# Shaping a minibinder against DSY3086

Our target is the UPF0751 protein DSY3086 from Desulfitobacterium hafniense.

Target sequence: MKLAIIGGYNFERHSKSMGKLKNIELRFHDGVPKKNNKKVLENLIKDTDCVIIVQMVCSHSSMWDAKDVARKYNKKIYYSQAKGLASVLTMIEKEHGIRTA

Starting binder: SPSLSSAERRRYRRLAIPLIKEIRKDNNNRISKAILHAAVVERLEDRGVDVSDDLIDLIADVVIEEMSQ

Predicted complex (target, then binder):
Amino acid sequence: MKLAIIGGYNFERHSKSMGKLKNIELRFHDGVPKKNNKKVLENLIKDTDCVIIVQMVCSHSSMWDAKDVARKYNKKIYYSQAKGLASVLTMIEKEHGIRTA
Amino acid sequence: SPSLSSAERRRYRRLAIPLIKEIRKDNNNRISKAILHAAVVERLEDRGVDVSDDLIDLIADVVIEEMSQ
């Protein structure tokens, strides 16, 4: 199972450690607009199972682009009010019934 | 070789192990390693610890050890 997490402060620093700890693939985008950001988000999202937006820590343009991409590829989208990685992962486990490790 | 000294690794393990035990107990020992790891890092940051990438990696190793016992 592959999850795209869009937004959050420095979540990508955890990528190596998360690879040690869990059975599911987490893909991180920091929610800051990149050159060709919609294409960046497309490549991130198109082969995932769902998209989580950390809306309190995500640029408006990245959030809108992620929504458009998710609709294009028929991906379920969830919005987190939580800002911290622990809280976001807790929400994912509860919403999907998935143990992240 | 890791960038944390042996003394630093021992010091941070002594901080992390009690936090791991406290967080596990608060969750009835039903918490994933990923959530536990993220929670320990956040607690250290909230306390003003400058959490380096090497410390993030060490905490993951400590989580794996504590949950395998």

Every structure and binding effect we discuss is a computer prediction, with no laboratory measurement behind it.

## Mutant 1

We begin with three binder replacements: p.Ser32Trp, p.Ala38Phe and p.Asp53Ile. Loop residue Ser32 hydrogen-bonds to target Glu93 and Thr100. Ala38, in helix 2, meets target Leu85 and Ala86, while Asp53, in helix 3, forms a salt bridge with target Arg13.

In silico, the mutant ties with the parent sequence, our running best, so we set it aside. Both new rings find broader contact, but Ile53 only grazes the target. Perhaps gains and losses cancel.

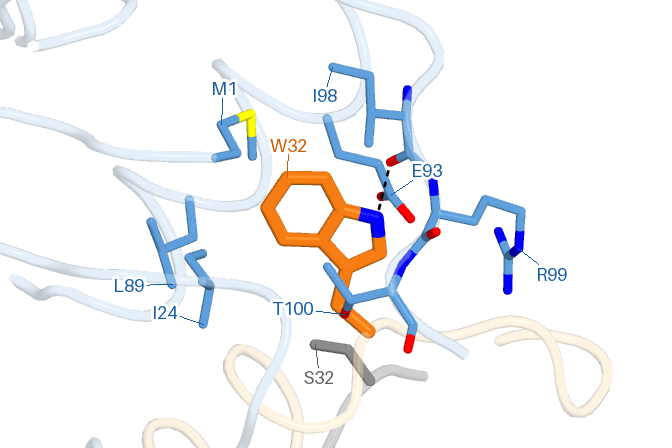
Here is p.Ser32Trp near target Ile24, Glu93 and Ile98, with the old side chain gray, the new orange and target residues blue. Each close-up shows one of several predicted models, with close polar atoms joined by dashes; the description keeps to bonds found in a majority of the models.

## Mutant 2

Next come p.Val51Leu and p.Ile56Leu. Both original residues contact target Arg13: Val51 through a loop backbone hydrogen bond, Ile56 by packing from helix 3.

This mutant underperforms in silico. Leu56 adds contact with target His14, but Arg13 loses that hydrogen bond and its salt bridge to binder Asp53. A disturbed loop may be responsible.

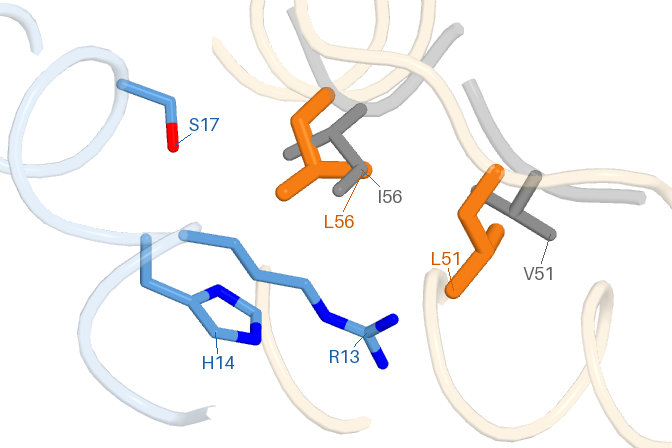
We see p.Ile56Leu and p.Val51Leu beside target Arg13, His14 and Ser17.

## Mutant 3

Now consider p.Lys33Met, p.Glu42Met and p.Ala60Tyr. In helix 2, Lys33 touches target Leu21, and Glu42 hydrogen-bonds to the target backbone at Leu85 and Ala86. Ala60, in helix 3, lies against target Ser17 and Leu21.

The result is far inferior by the score, with no reliable placement of the binder. Methionine cannot reproduce the carboxylate's hydrogen bonds, and tyrosine may crowd the interface, but we cannot separate their effects.

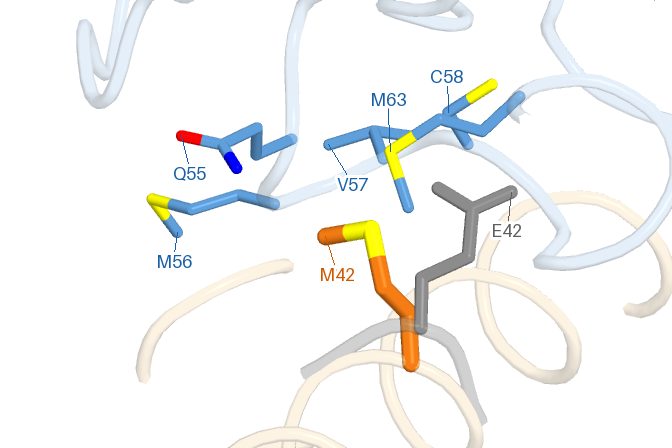
With the old binder overlaid on the new pose, p.Glu42Met appears near target Gln55, Met56 and Val57.

## Mutant 4

Within helix 2, we try p.Ile35Asn and p.Val41His. Ile35 rests against target Leu89, Thr90 and Glu93, and Val41 against target His14.

The pair is predicted to destabilize the complex severely. The binding geometry is too uncertain to read, though making hydrophobic contact residues polar is a plausible cause.

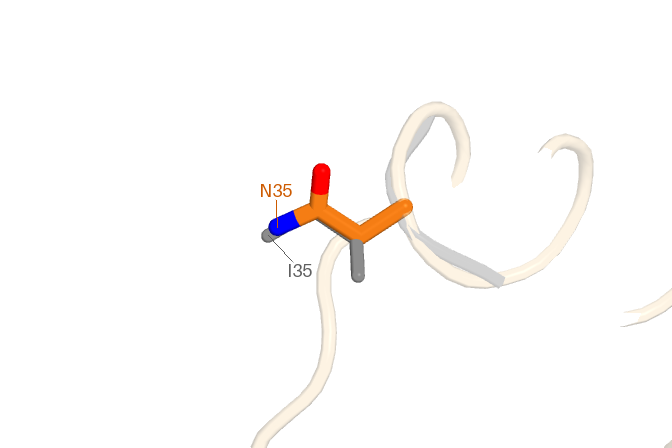
This view shows p.Ile35Asn with the old binder overlaid on the new pose and no target residue near enough to draw.

## Mutant 5

What about p.Lys33Tyr and p.His37Val? Both original side chains reach from helix 2 to target Leu21.

The mutant is inferior by the score. Tyr33 keeps that contact and Val37 meets target Met18, but binder Asp53 and Asp57 lose their salt bridges to target Arg13 and Lys20. A new bridge from binder Glu45 to Arg13 apparently cannot compensate.

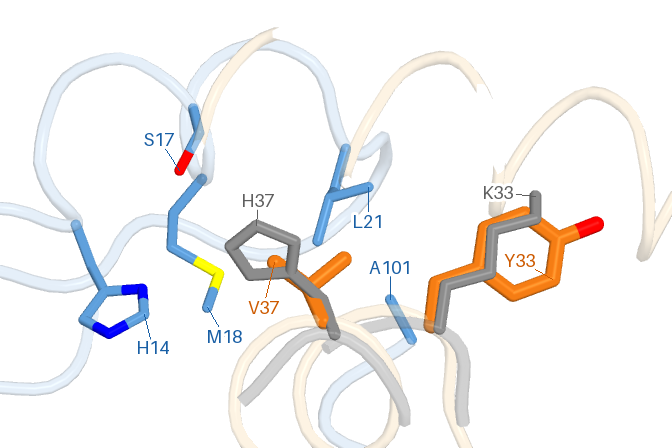
Target His14, Met18, Leu21 and Ala101 accompany p.His37Val and p.Lys33Tyr.

## Mutant 6

Take p.Ile35Val with p.His37Tyr. Recall that Ile35 touches target Leu89, Thr90 and Glu93, and His37 touches target Leu21.

This mutant outperforms in silico and becomes the parent sequence. Val35 retains only Leu89. Tyr37, however, spreads across target His14, Ser17, Met18 and Leu21, hydrogen-bonding to His14 and Ser17. A larger ring with a polar tip seems suited to this mixed surface, although Val35 may contribute too.

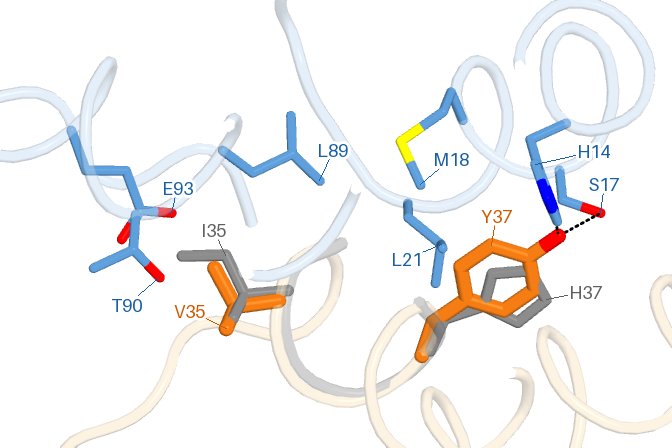
Here p.His37Tyr and p.Ile35Val face target His14, Ser17, Met18, Leu21 and Leu89.

## Mutant 7

We turn to p.Ala38Tyr and p.Ile56Trp. Ala38 sits against target Leu85 and Ala86, and Ile56 against target Arg13.

In silico, the mutant underperforms badly, and no trustworthy arrangement emerges. Since phenylalanine was accommodated at position 38 in mutant 1, we might suspect the added hydroxyl or the bulky tryptophan.

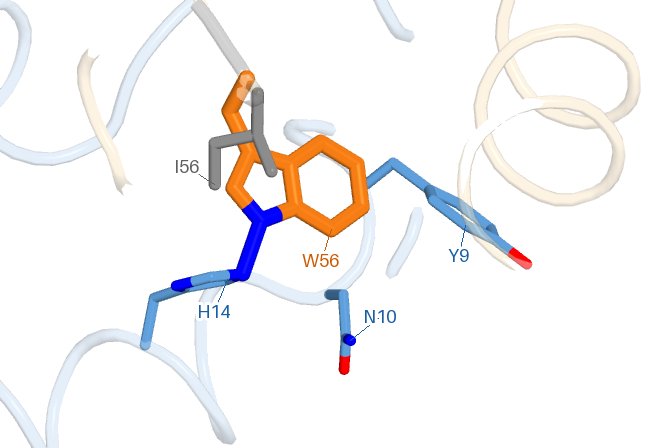
The old binder is overlaid on the new pose to show p.Ile56Trp near target Tyr9, Asn10 and His14.

## Mutant 8

Here we have p.Arg30Gly, p.Tyr37Gln and p.Asp57Trp. Loop residue Arg30 has no consistent target partner, Tyr37 covers the patch around target Met18, and Asp57, in helix 3, pairs with target Lys20.

Together they are predicted to destabilize the complex. Gln37 keeps only a hydrogen bond to target Ser17. Trp57 leans on target Lys16 and Ser17, while Lys20 loses its bridges to binder positions 57 and 61. Lost ring packing and charge pairing could both matter.

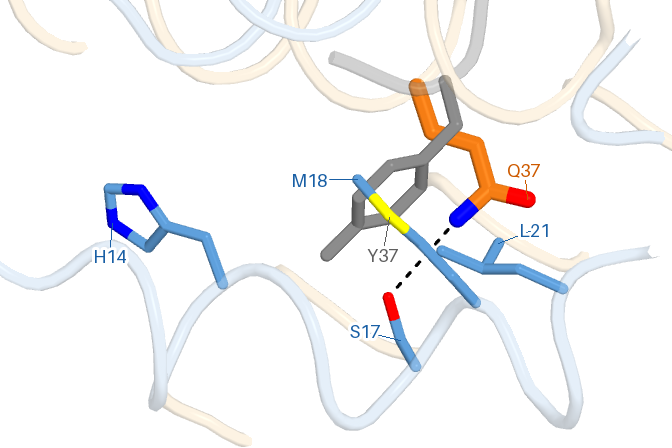
We see p.Tyr37Gln among target His14, Ser17, Met18 and Leu21.

## Mutant 9

Now take p.Glu22Gln and p.Lys33Gln. Binder Glu22, in helix 1, makes no lasting target contact; Lys33 currently touches target Ala101.

The mutant is slightly superior by the score, so both replacements enter the parent sequence. Gln33 lies against target Leu21 and hydrogen-bonds to the backbone of target Lys22, possibly outweighing Tyr37's lost bond to target Ser17. Gln22 remains uninvolved, though an indirect effect is possible.

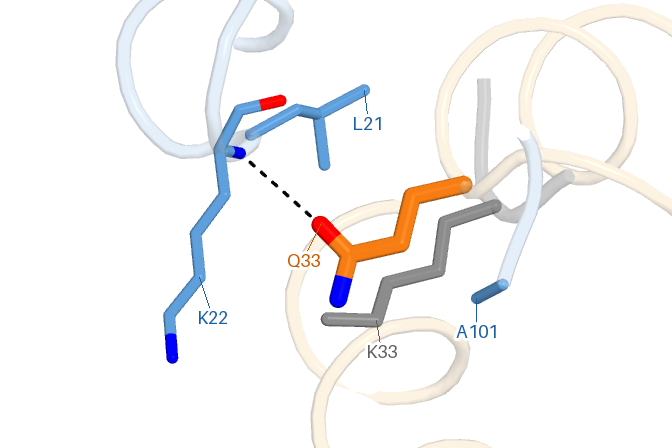
Target Leu21, Lys22 and Ala101 frame p.Lys33Gln.

## Mutant 10

Consider p.Tyr37Phe with p.Ile56Leu. Besides packing its ring, Tyr37 hydrogen-bonds to target His14; Ile56 touches target Arg13.

This pair underperforms in silico. Both new residues preserve their packing partners, but phenylalanine has no hydroxyl for His14, and binder Ala34 loses target Met18. The missing hydrogen bond is a reasonable suspect.

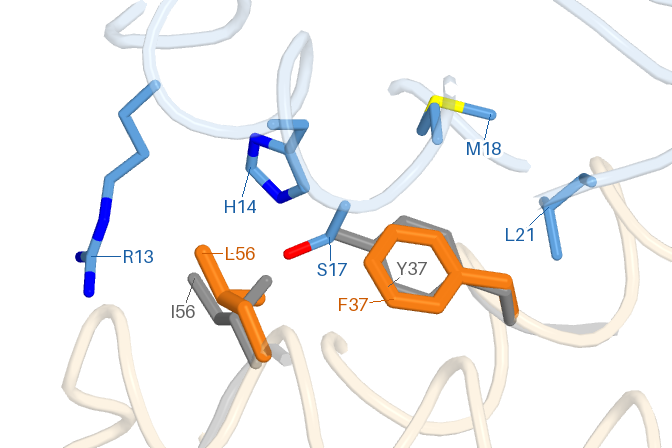
Here are p.Tyr37Phe and p.Ile56Leu with target Arg13, His14, Met18 and Leu21.

## Mutant 11

Next are p.Asn27His in helix 1, and p.Ile56Met and p.Val62Thr in helix 3. Only Ile56 consistently touches the target, at Arg13.

Predicted stability is essentially unchanged, and the parent sequence stays. Met56 reaches target Arg13 and His14, and binder Asp57 gains bonds to target Lys16 and Ser17. Meanwhile, binder Val51 and Asp53 release Arg13, suggesting an even trade.

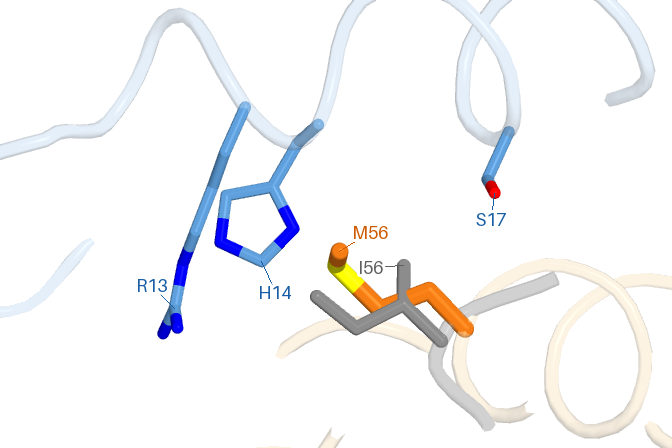
This view places p.Ile56Met beside target Arg13, His14 and Ser17.

## Mutant 12

What happens with p.Ala39Gln and p.Asp57Gln? Ala39, in helix 2, just brushes target Ala86, while Asp57 forms its salt bridge with target Lys20.

The prediction is a destabilized complex. Gln39 remains peripheral, Gln57 offers Lys20 an uncharged hydrogen bond, and binder Glu42 loses its bond to target Leu85. As in mutant 8, removing the negative charge may be costly.

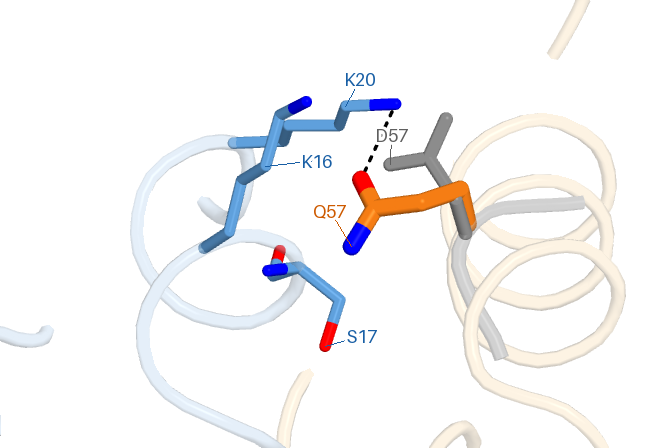
We see p.Asp57Gln near target Lys16, Ser17 and Lys20.

## Mutant 13

We come to p.Ile31Phe, in a loop, and p.Met67Phe, in helix 3. Neither original residue regularly contacts the target.

By the score, the mutant is inferior. Phe31 finds no partner, Phe67 only skims target Ala101, and binder Ser32 loses packing against target Thr100. These small shifts do not clearly explain the result.

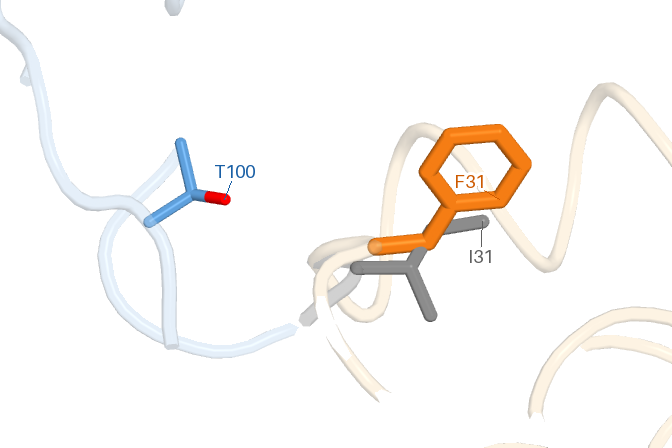
Here p.Ile31Phe is drawn with target Thr100.

## Mutant 14

Now we combine p.Ile31Thr with p.Tyr37Phe. Ile31 has no regular target partner, whereas Tyr37 supplies ring packing and the hydrogen bond to target His14.

The combination underperforms in silico. Thr31 stays unengaged, and Phe37 again packs without that bond. The echo of mutant 10 supports a role for the hydroxyl, although neither mutant isolates it.

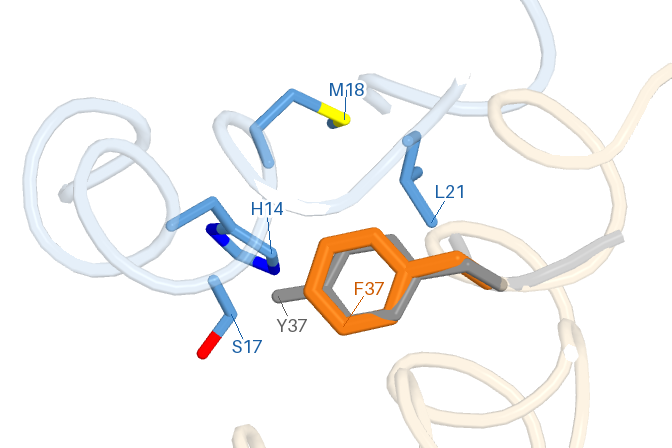
Target His14, Ser17, Met18 and Leu21 surround p.Tyr37Phe.

## Mutant 15

Take p.Ser6Pro, p.Ile56Leu and p.Asp61Glu. Ser6, in helix 1, lacks persistent target contact. In helix 3, Ile56 meets target Arg13 and Asp61 pairs with target Lys20.

The mutant comes out level in silico, so we keep the parent sequence. Glu61 preserves the salt bridge, suggesting that either acid can serve. Leu56 adds target His14 and appears tolerable here.

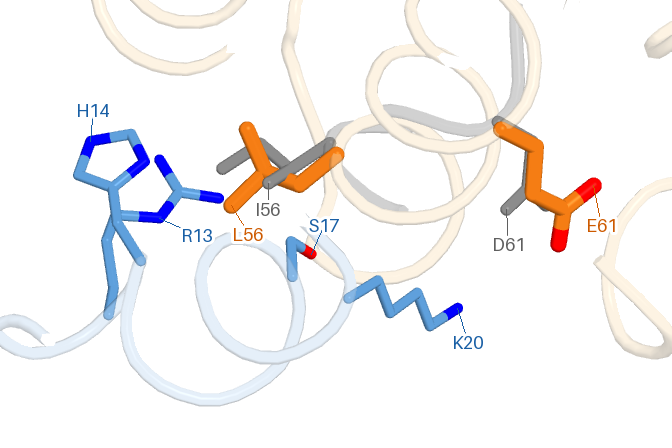
We see p.Ile56Leu and p.Asp61Glu beside target Arg13, His14 and Lys20.

## Mutant 16

Consider p.Ile20Val, p.Lys21Arg and p.Ile56Met. Binder Ile20 and Lys21, in helix 1, have no stable target partners; Ile56 rests on target Arg13.

This mutant slightly outperforms in silico, and we adopt all three replacements. Flexible Met56 spans target Arg13 and His14, while binder Val51 and Asp53 again release Arg13. Because mutant 11 also carries Met56 and only ties, we cannot credit methionine alone.

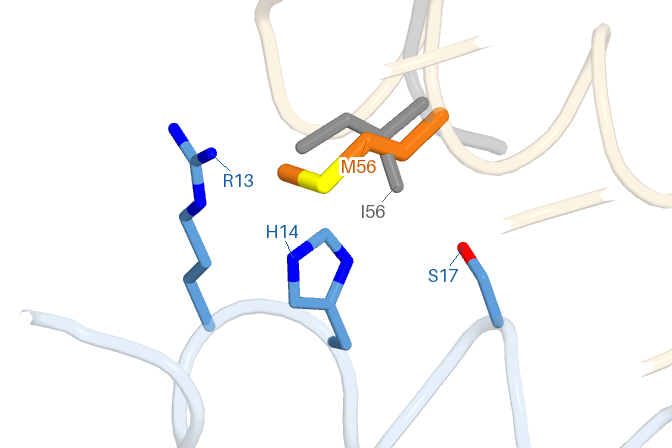
Here is p.Ile56Met with target Arg13, His14 and Ser17.

## What this target wants

Our best design is mutant 16: SPSLSSAERRRYRRLAIPLVRQIRKDNNNRISQAVLYAAVVERLEDRGVDVSDDLMDLIADVVIEEMSQ

It carries p.Ile20Val, p.Lys21Arg, p.Glu22Gln, p.Lys33Gln, p.Ile35Val, p.His37Tyr and p.Ile56Met. It is far superior to the start by the score, and its interface is confidently predicted.

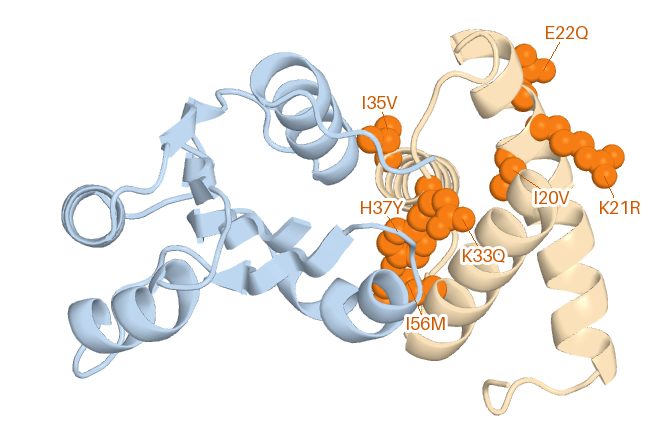
The whole complex shows the target in pale blue, the binder in pale orange and side chains changed from the start as orange spheres.

The predictions favor an interface carried by binder helices 2 and 3. In helix 2, that means tyrosine at 37, combining ring packing with a hydrogen bond to target His14, and compact hydrophobic residues at 34, 35, 38 and 41. Around them, binder Ser32 bonds to target Glu93, while Gln33 and Glu42 engage the target backbone and Glu45 pairs with target Arg13.

In helix 3, they favor acids at 57 and 61 facing target Lys20, isoleucine at 64 against target Leu21, and a medium-sized hydrophobic residue at 56.

They argue against removing Tyr37's hydroxyl or Asp57's charge. The largest predicted losses accompany polar residues at 35 and 41, bulky aromatics at both 38 and 56, and loss of Glu42 alongside changes at 33 and 60. Since replacements always come in groups here, each single-position preference remains an inference.